The target is 3-methyladenine DNA glycosylase from Streptosporangiaceae.

Target sequence: MAQPLKEMINAASVGVLADGVAAAWAPFPRDRFVSEAAAGLEGLELKDRVRHAARALDAALALPFPRAAEVLRDAAARTRLDMWSGWPATEYVGLRGLGHLDEAMATLAALTPYATGEFAVRPYLDRHRDDALKIMYGWAESDDEHVRRLASEGSRPRLPWGRGCAG

Starting minibinder sequence: MSEKQRKLGSVFTEKVSRALVSSDLSEEEQDKRNQKAKKKFDEAAEKYPNNMKKLEKEVDKLIKEFTR

Predicted starting complex, target first:
Amino acid sequence: MAQPLKEMINAASVGVLADGVAAAWAPFPRDRFVSEAAAGLEGLELKDRVRHAARALDAALALPFPRAAEVLRDAAARTRLDMWSGWPATEYVGLRGLGHLDEAMATLAALTPYATGEFAVRPYLDRHRDDALKIMYGWAESDDEHVRRLASEGSRPRLPWGRGCAG
Amino acid sequence: MSEKQRKLGSVFTEKVSRALVSSDLSEEEQDKRNQKAKKKFDEAAEKYPNNMKKLEKEVDKLIKEFTR
């Protein structure tokens, strides 16, 4: 029987991300991050678990976004992330990258082979619509199928009648 | 289940889970559909225990079904 998808965000998957970040940036407080990201998950649904882990990541990195983005790209190059271990990193980019459009979008493209970025691009489409769409149009020509999918799925309008689905 | 079947199952699970979490489905509906997908994969693997070519073809159909 398949476990609920929300349970895939856990200490083990967060630990994979943490190992990659620690390898890319030695001062990273790996154990504190894992402990905080895995704490309090009971009662949270999937997307809230991902956001909780991303906030723990932000607190543990304590870096300006451009530097954090470099660390995350390097971590992804060093570690075999999967969609569960990588998703808190793409969520982090959506949380902290709004003032750094080019860096944020480049980082989402680097991470999307491992984790969904579709939700993380939405704030950029809201705030920097034309510039973000121009970048995403370039992604549609990528050799990487996940980057191409991020371009099409990330820009797709959500159901207009469902305000709870607005983004 | 053979090592080849387990690797195919990991690819299947990853592709389906990624599509489900990106979908407009509620989390409850995502979980129900993920369970159905896993069940159909297991049934296909049981149906073709010694024929990876047929299993891969059936799994490609399942991926299309569950990622649409």
């Amino acid at each position: 029987m398949a476990q609920p998808l929300k349970e895939m965000i856990n200490a083990a998957s967060v630990g994979v991300l943490a190992d990659g970040v620690a390898a890319a940036w030695a001062p990273f407080p790996r154990d504190r991050f894992v402990s905080e990201a895995a704490a309090g998950l009971e009662g949270l649904e999937l997307k809230d678990r991902v956001r909780h882990a991303a906030r723990a990541l932000d607190a543990a990195l304590a870096l300006p976004f451009p530097r954090a983005a470099e660390v995350l790209r390097d971590a992804a190059a060093r570690t075999r992330l999967d969609m569960w271990s990588g998703w808190p990193a793409t969520e982090y980019v959506g949380l902290r990258g709004l003032g750094h459009l080019d860096e944020a979008m480049a980082t989402l493209a680097a991470l999307t082979p491992y984790a969904t970025g579709e939700f993380a691009v939405r704030p950029y489409l809201d705030r920097h619509r034309d510039d973000a769409l121009k970048i995403m149009y370039g992604w549609a020509e990528s050799d990487d199928e996940h980057v191409r999918r991020l371009a099409s799925e990330g820009s797709r309008p959500r159901l207009p009648w469902g305000r709870g689905c607005a983004g | 289940m053979s090592e080849k079947q387990r690797k195919l199952g990991s690819v299947f699970t990853e592709k389906v889970s990624r599509a489900l979490v990106s979908s407009d489905l509620s989390e409850e509906e995502q979980d129900k559909r993920n369970q159905k997908a896993k069940k159909k994969f297991d049934e296909a693997a049981e149906k073709y225990p010694n024929n990876m070519k047929k299993l891969e073809k059936e799994v490609d159909k399942l991926i299309k079904e569950f990622t649409r």

All structures and binding effects described here are predicted by computation, not measured in a laboratory.

## Glu14 to Pro

Which way does predicted binding move when the binder's Glu14 becomes Pro?

Result: Sharply downward. Glu14, in the first helix, only grazes target Asp82 and Met83, yet the mutant has no reliable docked position. Proline lacks a backbone amide hydrogen and probably disrupts the helix. The starting design remains the parent sequence.

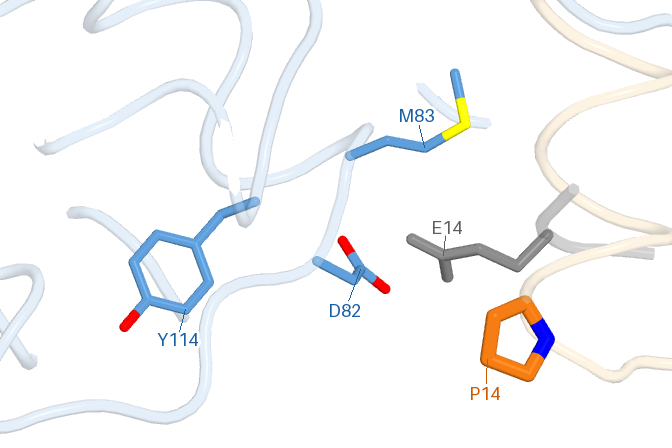
Glu14 to Pro, overlaid on the parent's pose near Asp82 and Met83, with the old side chain gray, the new one orange and target residues blue. These views use one predicted model apiece and draw its polar contacts as dashes; some don't hold up in repeat predictions, and the text doesn't count them.

## Lys15 to Val

Does changing Lys15 to Val make the binder less effective?

Result: Yes, far less effective by prediction. This first-helix lysine forms a salt bridge with target Glu145, and the mutant cannot be placed with confidence. Losing the charge may matter, as may valine's low preference for helices.

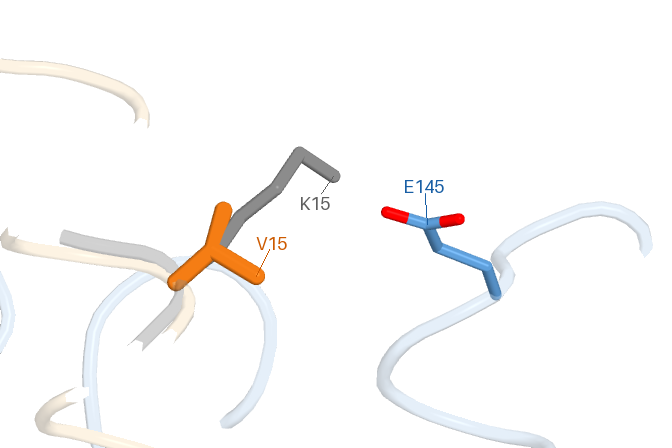
Lys15 to Val, overlaid on the parent's pose, with target Glu145.

## Thr13 to Asn, Ser22 to Glu, Asn34 to Met

Should we expect Thr13 to Asn, Ser22 to Glu and Asn34 to Met together to preserve binding or change it?

Result: They change predicted binding for the better. Ser22, in the first helix, hydrogen-bonds to target Thr116 and Glu118. Glu22 keeps the Thr116 bond and adds a salt bridge to target Arg149, despite the like charge of Glu118. Position 13 makes no lasting contact either way, and position 34, in the second helix, still only brushes the target. This mutant cannot apportion the credit, and all three mutations enter the parent sequence.

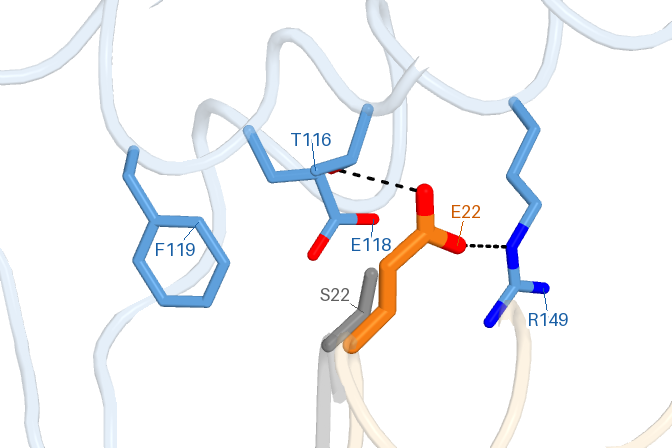
Ser22 to Glu, with target Thr116, Glu118 and Arg149.

## Glu14 to Phe

Is the Glu14 to Phe mutant predicted to bind more strongly?

Result: No, it appears to bind far more weakly. Glu14 now lies near the like-charged target Asp82. Phenylalanine removes that repulsion, but no convincing complex emerges, perhaps because a bulky, nonpolar ring fits poorly here.

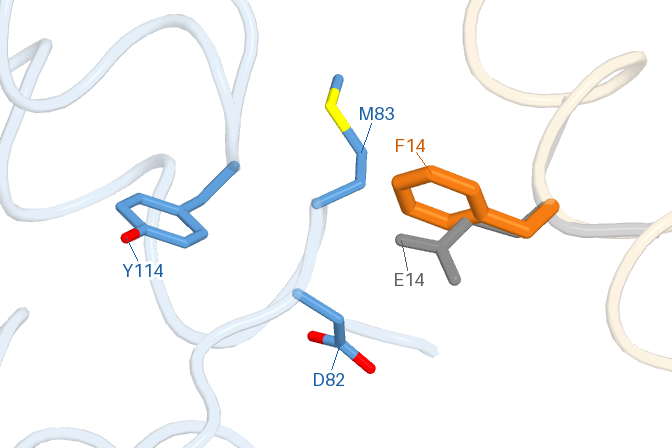
Glu14 to Phe, overlaid on the parent's pose, with target Asp82 and Met83.

## Gln30 to Ala

In which direction, if any, does Gln30 to Ala shift binding?

Result: Upward, with predicted binding improving. Gln30, in the second helix, skims target Leu5 and Leu46, and alanine skims only Leu5. The contacts do not explain the gain, though alanine may stabilize the helix. Ala30 joins the parent sequence.

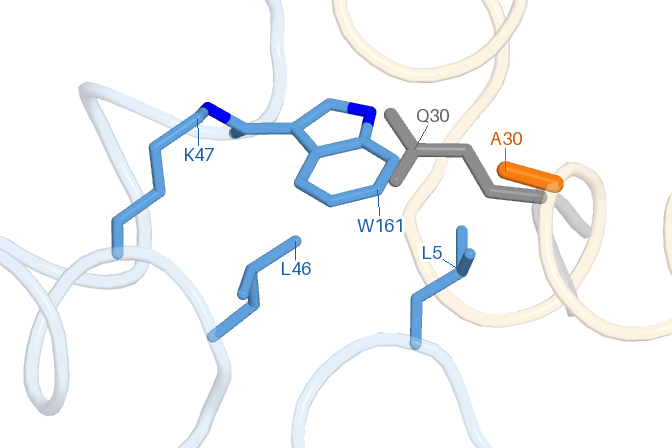
Gln30 to Ala, with target Leu5 and Leu46.

## Arg18 to Gln, Val21 to Asn, Glu27 to Gln

Do Arg18 to Gln, Val21 to Asn and Glu27 to Gln together weaken the binder?

Result: Yes, predicted binding falls steeply, and no dependable pose remains. In the parent's first helix, Arg18 hydrogen-bonds to target Thr112 and nearby backbone, while Val21 nestles against target Met83, Trp87 and Phe119. In the second, Glu27 bonds to the backbone of target Leu46. Polar asparagine probably suits that hydrophobic patch badly, but any of the three could be responsible.

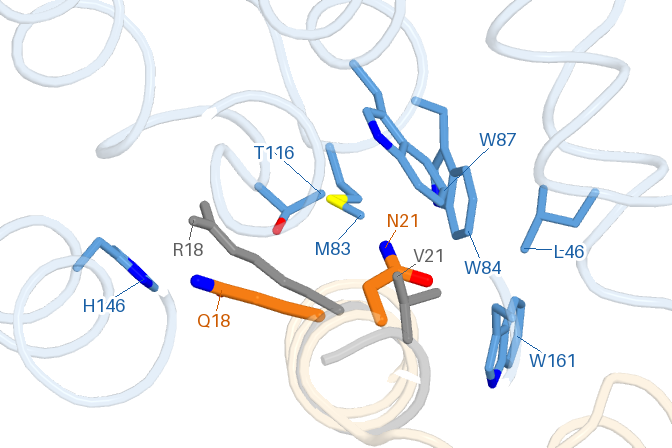
Arg18 to Gln and Val21 to Asn, overlaid on the parent's pose, with target Met83, Trp87 and His146.

## Glu14 to Asn

Should Glu14 to Asn leave binding intact or alter it?

Result: It alters modelled binding for the better. Asparagine keeps the hydrogen bond that Glu14 now makes to target Met83's backbone, without a negative charge beside target Asp82. Binder Ser17 and Val21 also gain contacts with target Trp84. Unlike proline or phenylalanine, asparagine can offer a side-chain hydrogen bond while removing the charge, which may explain the difference. Asn14 enters the parent sequence.

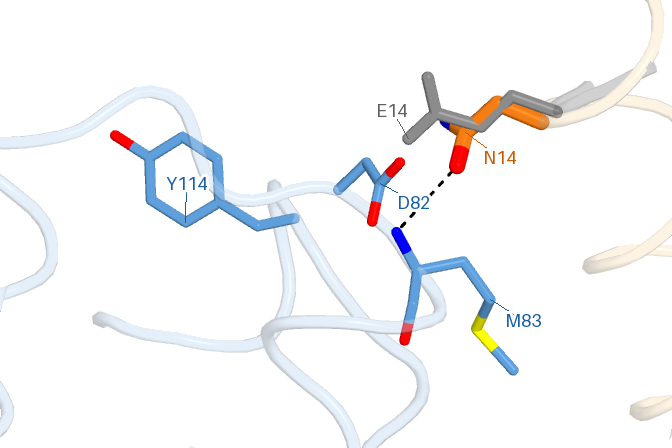
Glu14 to Asn, with target Asp82 and Met83.

## Glu22 to Ser

Is returning Glu22 to Ser predicted to strengthen binding?

Result: No, binding appears much weaker. Serine hydrogen-bonds to target Glu118 but gives up the links to target Thr116 and Arg149, and binder Val21 loses touch with target Trp84 and Phe119. This single reversal suggests that Glu22 contributed to the earlier triple mutant's gain.

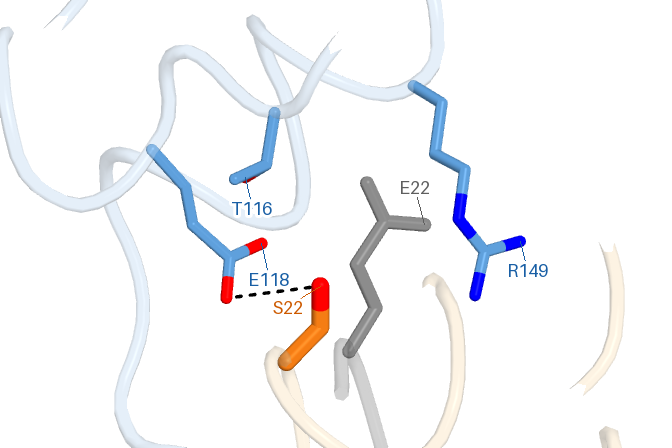
Glu22 to Ser, with target Thr116, Glu118 and Arg149.

## Glu27 to Ala

Which way does Glu27 to Ala move binding?

Result: Far downward in the prediction. Glu27 rests against target Leu46 and hydrogen-bonds to its backbone. Alanine makes no persistent contact, and the binder docks differently. That anchor seems to outweigh the repulsion between Glu27 and target Glu45.

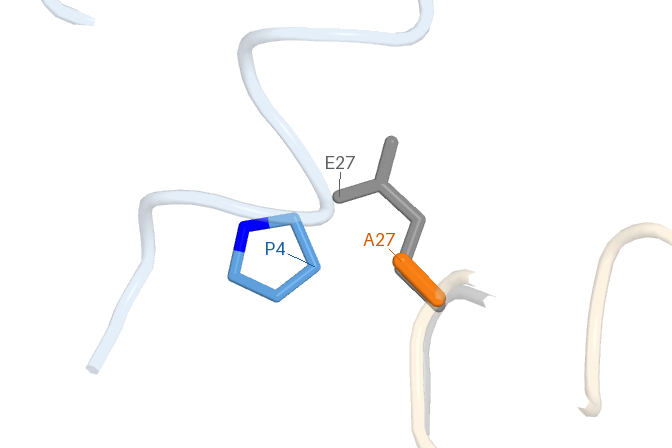
Glu27 to Ala, with the parent overlaid on the mutant's pose, near target Pro4.

## Arg18 to Ser

Does Arg18 to Ser make the binder less effective?

Result: Yes, predicted binding is far poorer. Arginine lies against target Met83, Ala115 and His146, hydrogen-bonding to the Thr112 side chain and the backbones of Thr112 and Ala115. The mutant finds no credible pose, presumably because serine is too short to span this network.

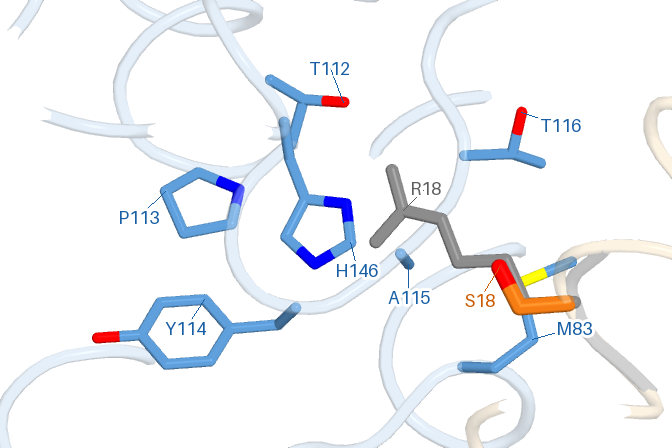
Arg18 to Ser, overlaid on the parent's pose, with target Thr112, Ala115 and His146.

## Glu22 to Arg

Should we expect Glu22 to Arg to preserve binding or change it?

Result: It changes computed binding greatly for the worse. Arginine forms a salt bridge with target Glu118, but faces the like charge of target Arg149 and loses the Thr116 bond. The binder shifts, and its Asn14 and Ser17 lose their hydrogen bonds. Evidently one salt bridge need not substitute for another.

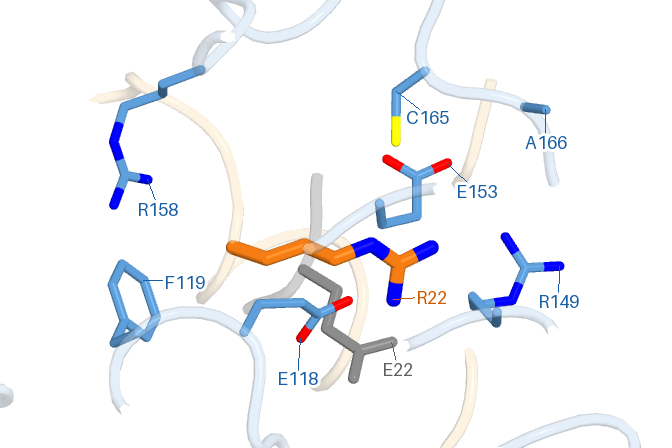
Glu22 to Arg, with target Glu118 and Arg149.

## Glu22 to Met

Is the Glu22 to Met mutant predicted to bind more tightly?

Result: No, it appears to bind far more weakly. Methionine leans against target Glu118 and Glu153, with no polar links to Thr116 or Arg149. A long, uncharged side chain apparently cannot replace the carboxylate.

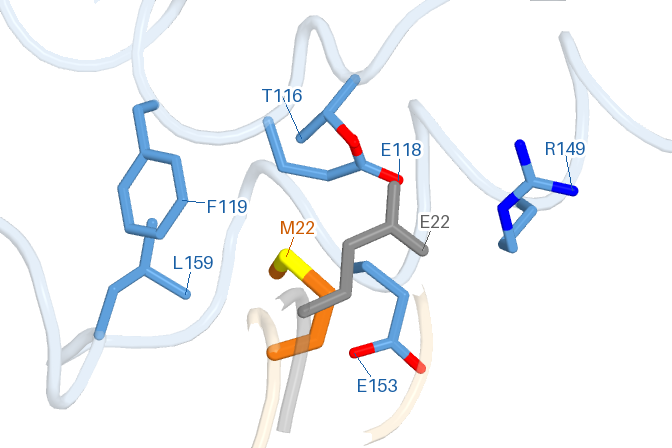
Glu22 to Met, with target Glu118, Arg149 and Glu153.

## Glu27 to Ser, Met34 to Thr, Lys38 to Glu

Which way does binding go with Glu27 to Ser, Met34 to Thr and Lys38 to Glu?

Result: Predicted binding deteriorates severely. In the parent, these second-helix residues contact target Leu46, Leu5 and Ala2, respectively, whereas the mutant has no trustworthy placement. Shortening Glu27 may suffice, given the alanine result, but the effects cannot be separated.

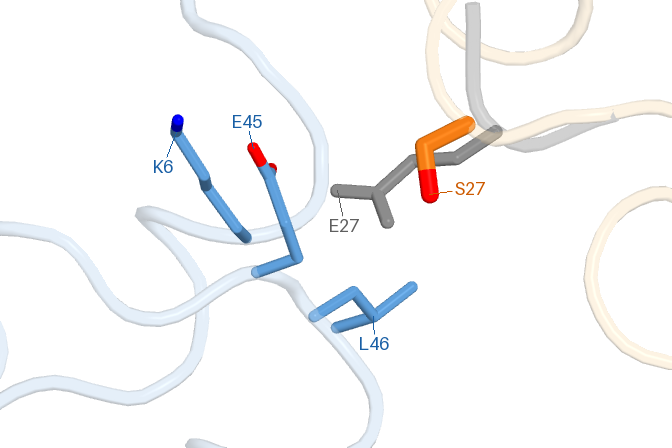
Glu27 to Ser, overlaid on the parent's pose, with target Glu45 and Leu46.

## Val21 to His, Glu22 to Ala, Lys38 to Glu

Do Val21 to His, Glu22 to Ala and Lys38 to Glu together impair the binder?

Result: Yes, greatly, according to the prediction. The binder docks differently. His21 leaves valine's place against target Met83, Trp84 and Trp87 for one near Glu118, Phe119 and Pro157. Ala22 has no salt bridge, and position 38 moves from target Ala2 to Leu5 and Leu46. The new contacts do not seem to compensate, and no single mutation can be blamed.

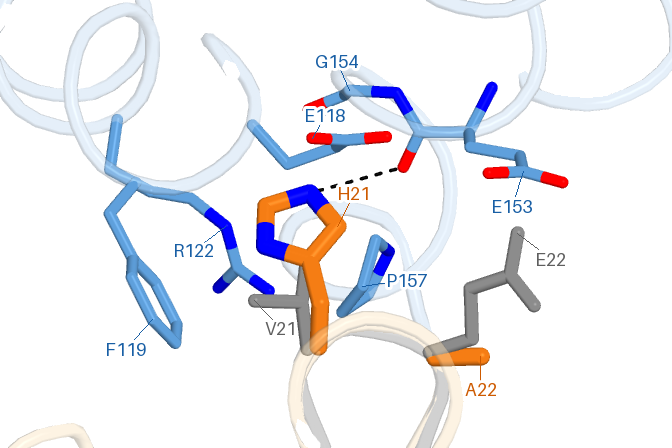
Val21 to His and Glu22 to Ala, with the parent overlaid on the mutant's pose, near target Glu118, Phe119 and Pro157.

## Arg18 to Lys

Should Arg18 to Lys leave binding intact or alter it?

Result: It alters predicted binding much for the worse. Lysine keeps the positive charge and still touches target Met83 and Ala115, but makes none of arginine's hydrogen bonds. The site seems to need the guanidinium group's several donors, beyond charge alone.

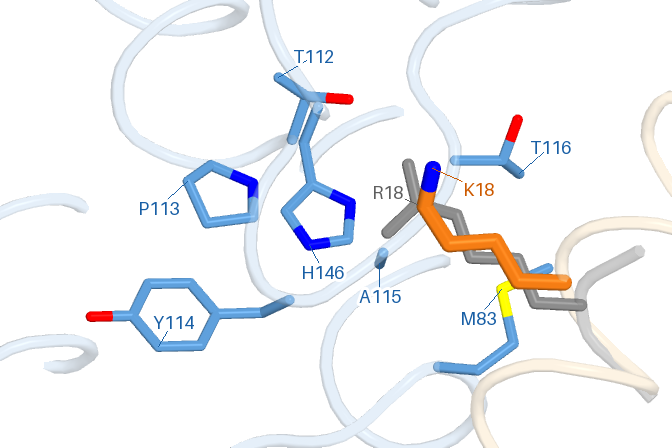
Arg18 to Lys, with target Met83, Thr112 and Ala115.

## Asp31 to Tyr

Is Asp31 to Tyr predicted to strengthen binding?

Result: No, binding appears far weaker. Asp31, in the second helix, touches target Pro4 and hydrogen-bonds to the backbone of target Leu5. Tyrosine lies against target Gln3 and Pro4 but loses that bond. A small acceptor probably suits this backbone better than a large ring.

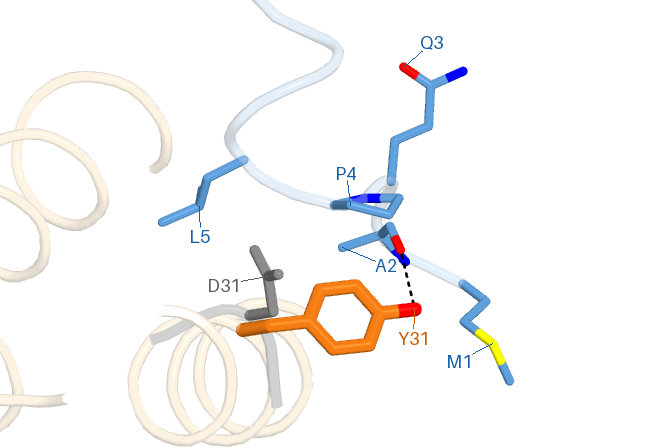
Asp31 to Tyr, with target Gln3, Pro4 and Leu5.

## Glu22 to Ile

In which direction does Glu22 to Ile shift binding?

Result: Steeply downward, as modelled. Isoleucine contacts target Glu118, Phe119 and Glu153, while binder Val21 loses Phe119 and Trp84. As with serine, arginine and methionine, the links to target Thr116 and Arg149 disappear, which is the likely common cause.

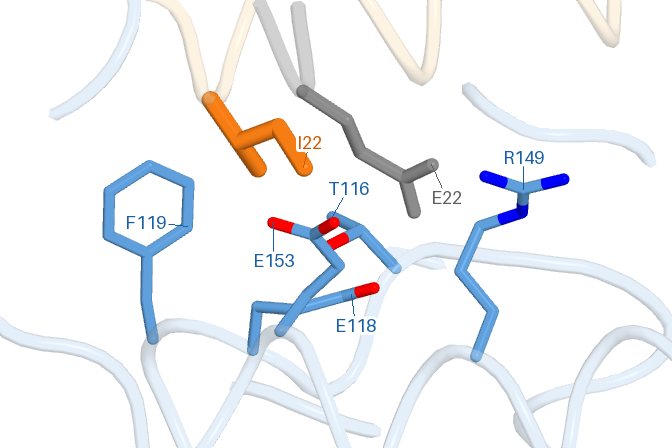
Glu22 to Ile, with target Glu118, Phe119 and Arg149.

## Arg18 to Phe

Does Arg18 to Phe make the binder less effective?

Result: Yes, much less effective in the model. The ring preserves contact with target Met83, Ala115 and His146 and adds Thr116, but cannot supply arginine's hydrogen bonds. Filling the space appears insufficient.

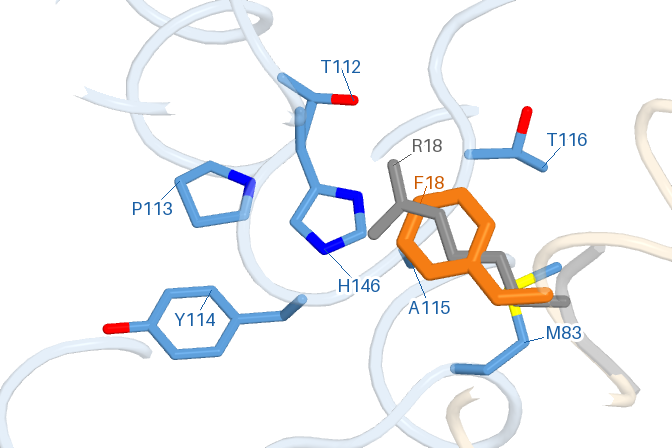
Arg18 to Phe, with target Met83, Ala115 and His146.

## Arg18 to Phe, Glu27 to Ala, Asp31 to Asn

Should Arg18 to Phe, Glu27 to Ala and Asp31 to Asn together preserve binding or change it?

Result: They change predicted binding greatly for the worse. The binder repositions, with Phe18 against target Glu118 and Phe119, Ala27 against target Gln3 and Met8, and Asn31 bonded to target Trp84. All three original backbone anchors are gone. The first two mutations each do badly alone, so Asn31 cannot be judged.

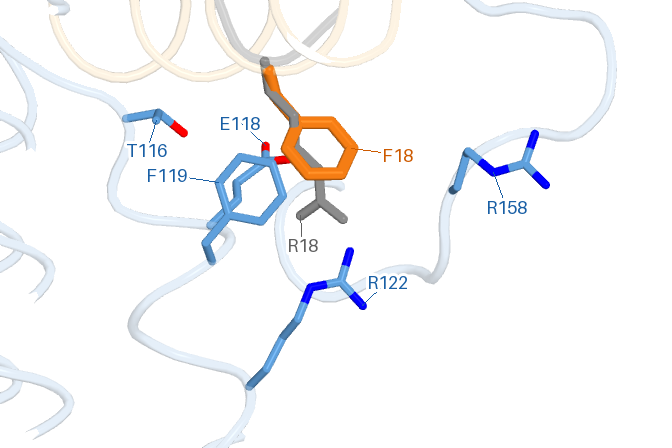
Arg18 to Phe, with the parent overlaid on the mutant's pose, near target Glu118 and Phe119.

## What the target wants

The best design is the last parent sequence, carrying Thr13 to Asn, Glu14 to Asn, Ser22 to Glu, Gln30 to Ala and Asn34 to Met. It has a confidently modelled interface and is predicted to bind far better than the starting design.

Final sequence: MSEKQRKLGSVFNNKVSRALVESDLSEEEADKRMQKAKKKFDEAAEKYPNNMKKLEKEVDKLIKEFTR

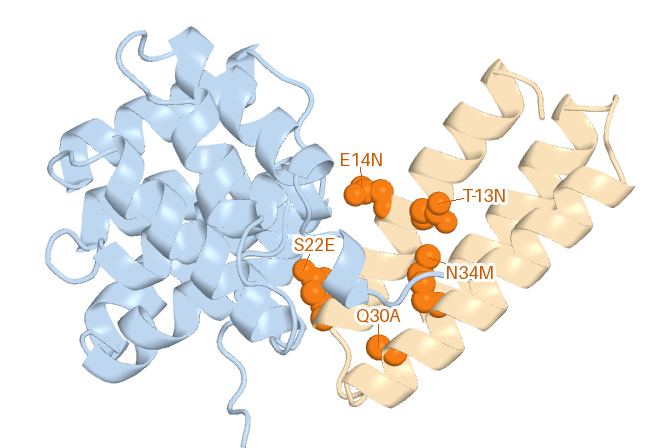
The final complex, with the target pale blue, the binder pale orange and side chains that differ from the start as orange spheres.

On the binder's first helix, the predictions favor arginine at 18 to hydrogen-bond with target Thr112 and Ala115, glutamate at 22 to reach target Thr116 and Arg149, and neutral, polar asparagine at 14 beside target Asp82. Small, hydrophobic Val21 fits against target Met83, Trp84, Trp87 and Phe119, although it is never mutated alone. Lysine is preferred to valine at 15, even though the final model lacks its salt bridge.

On the second helix, they favor the acceptors Glu27 and Asp31 for the backbone of target Leu46 and Leu5, with alanine at 30. They disfavor proline or a bulky ring at 14, shortening Glu27, reversing the charge at 22, and trading the hydrogen bonds at 18, 22 or 31 for nonpolar contact.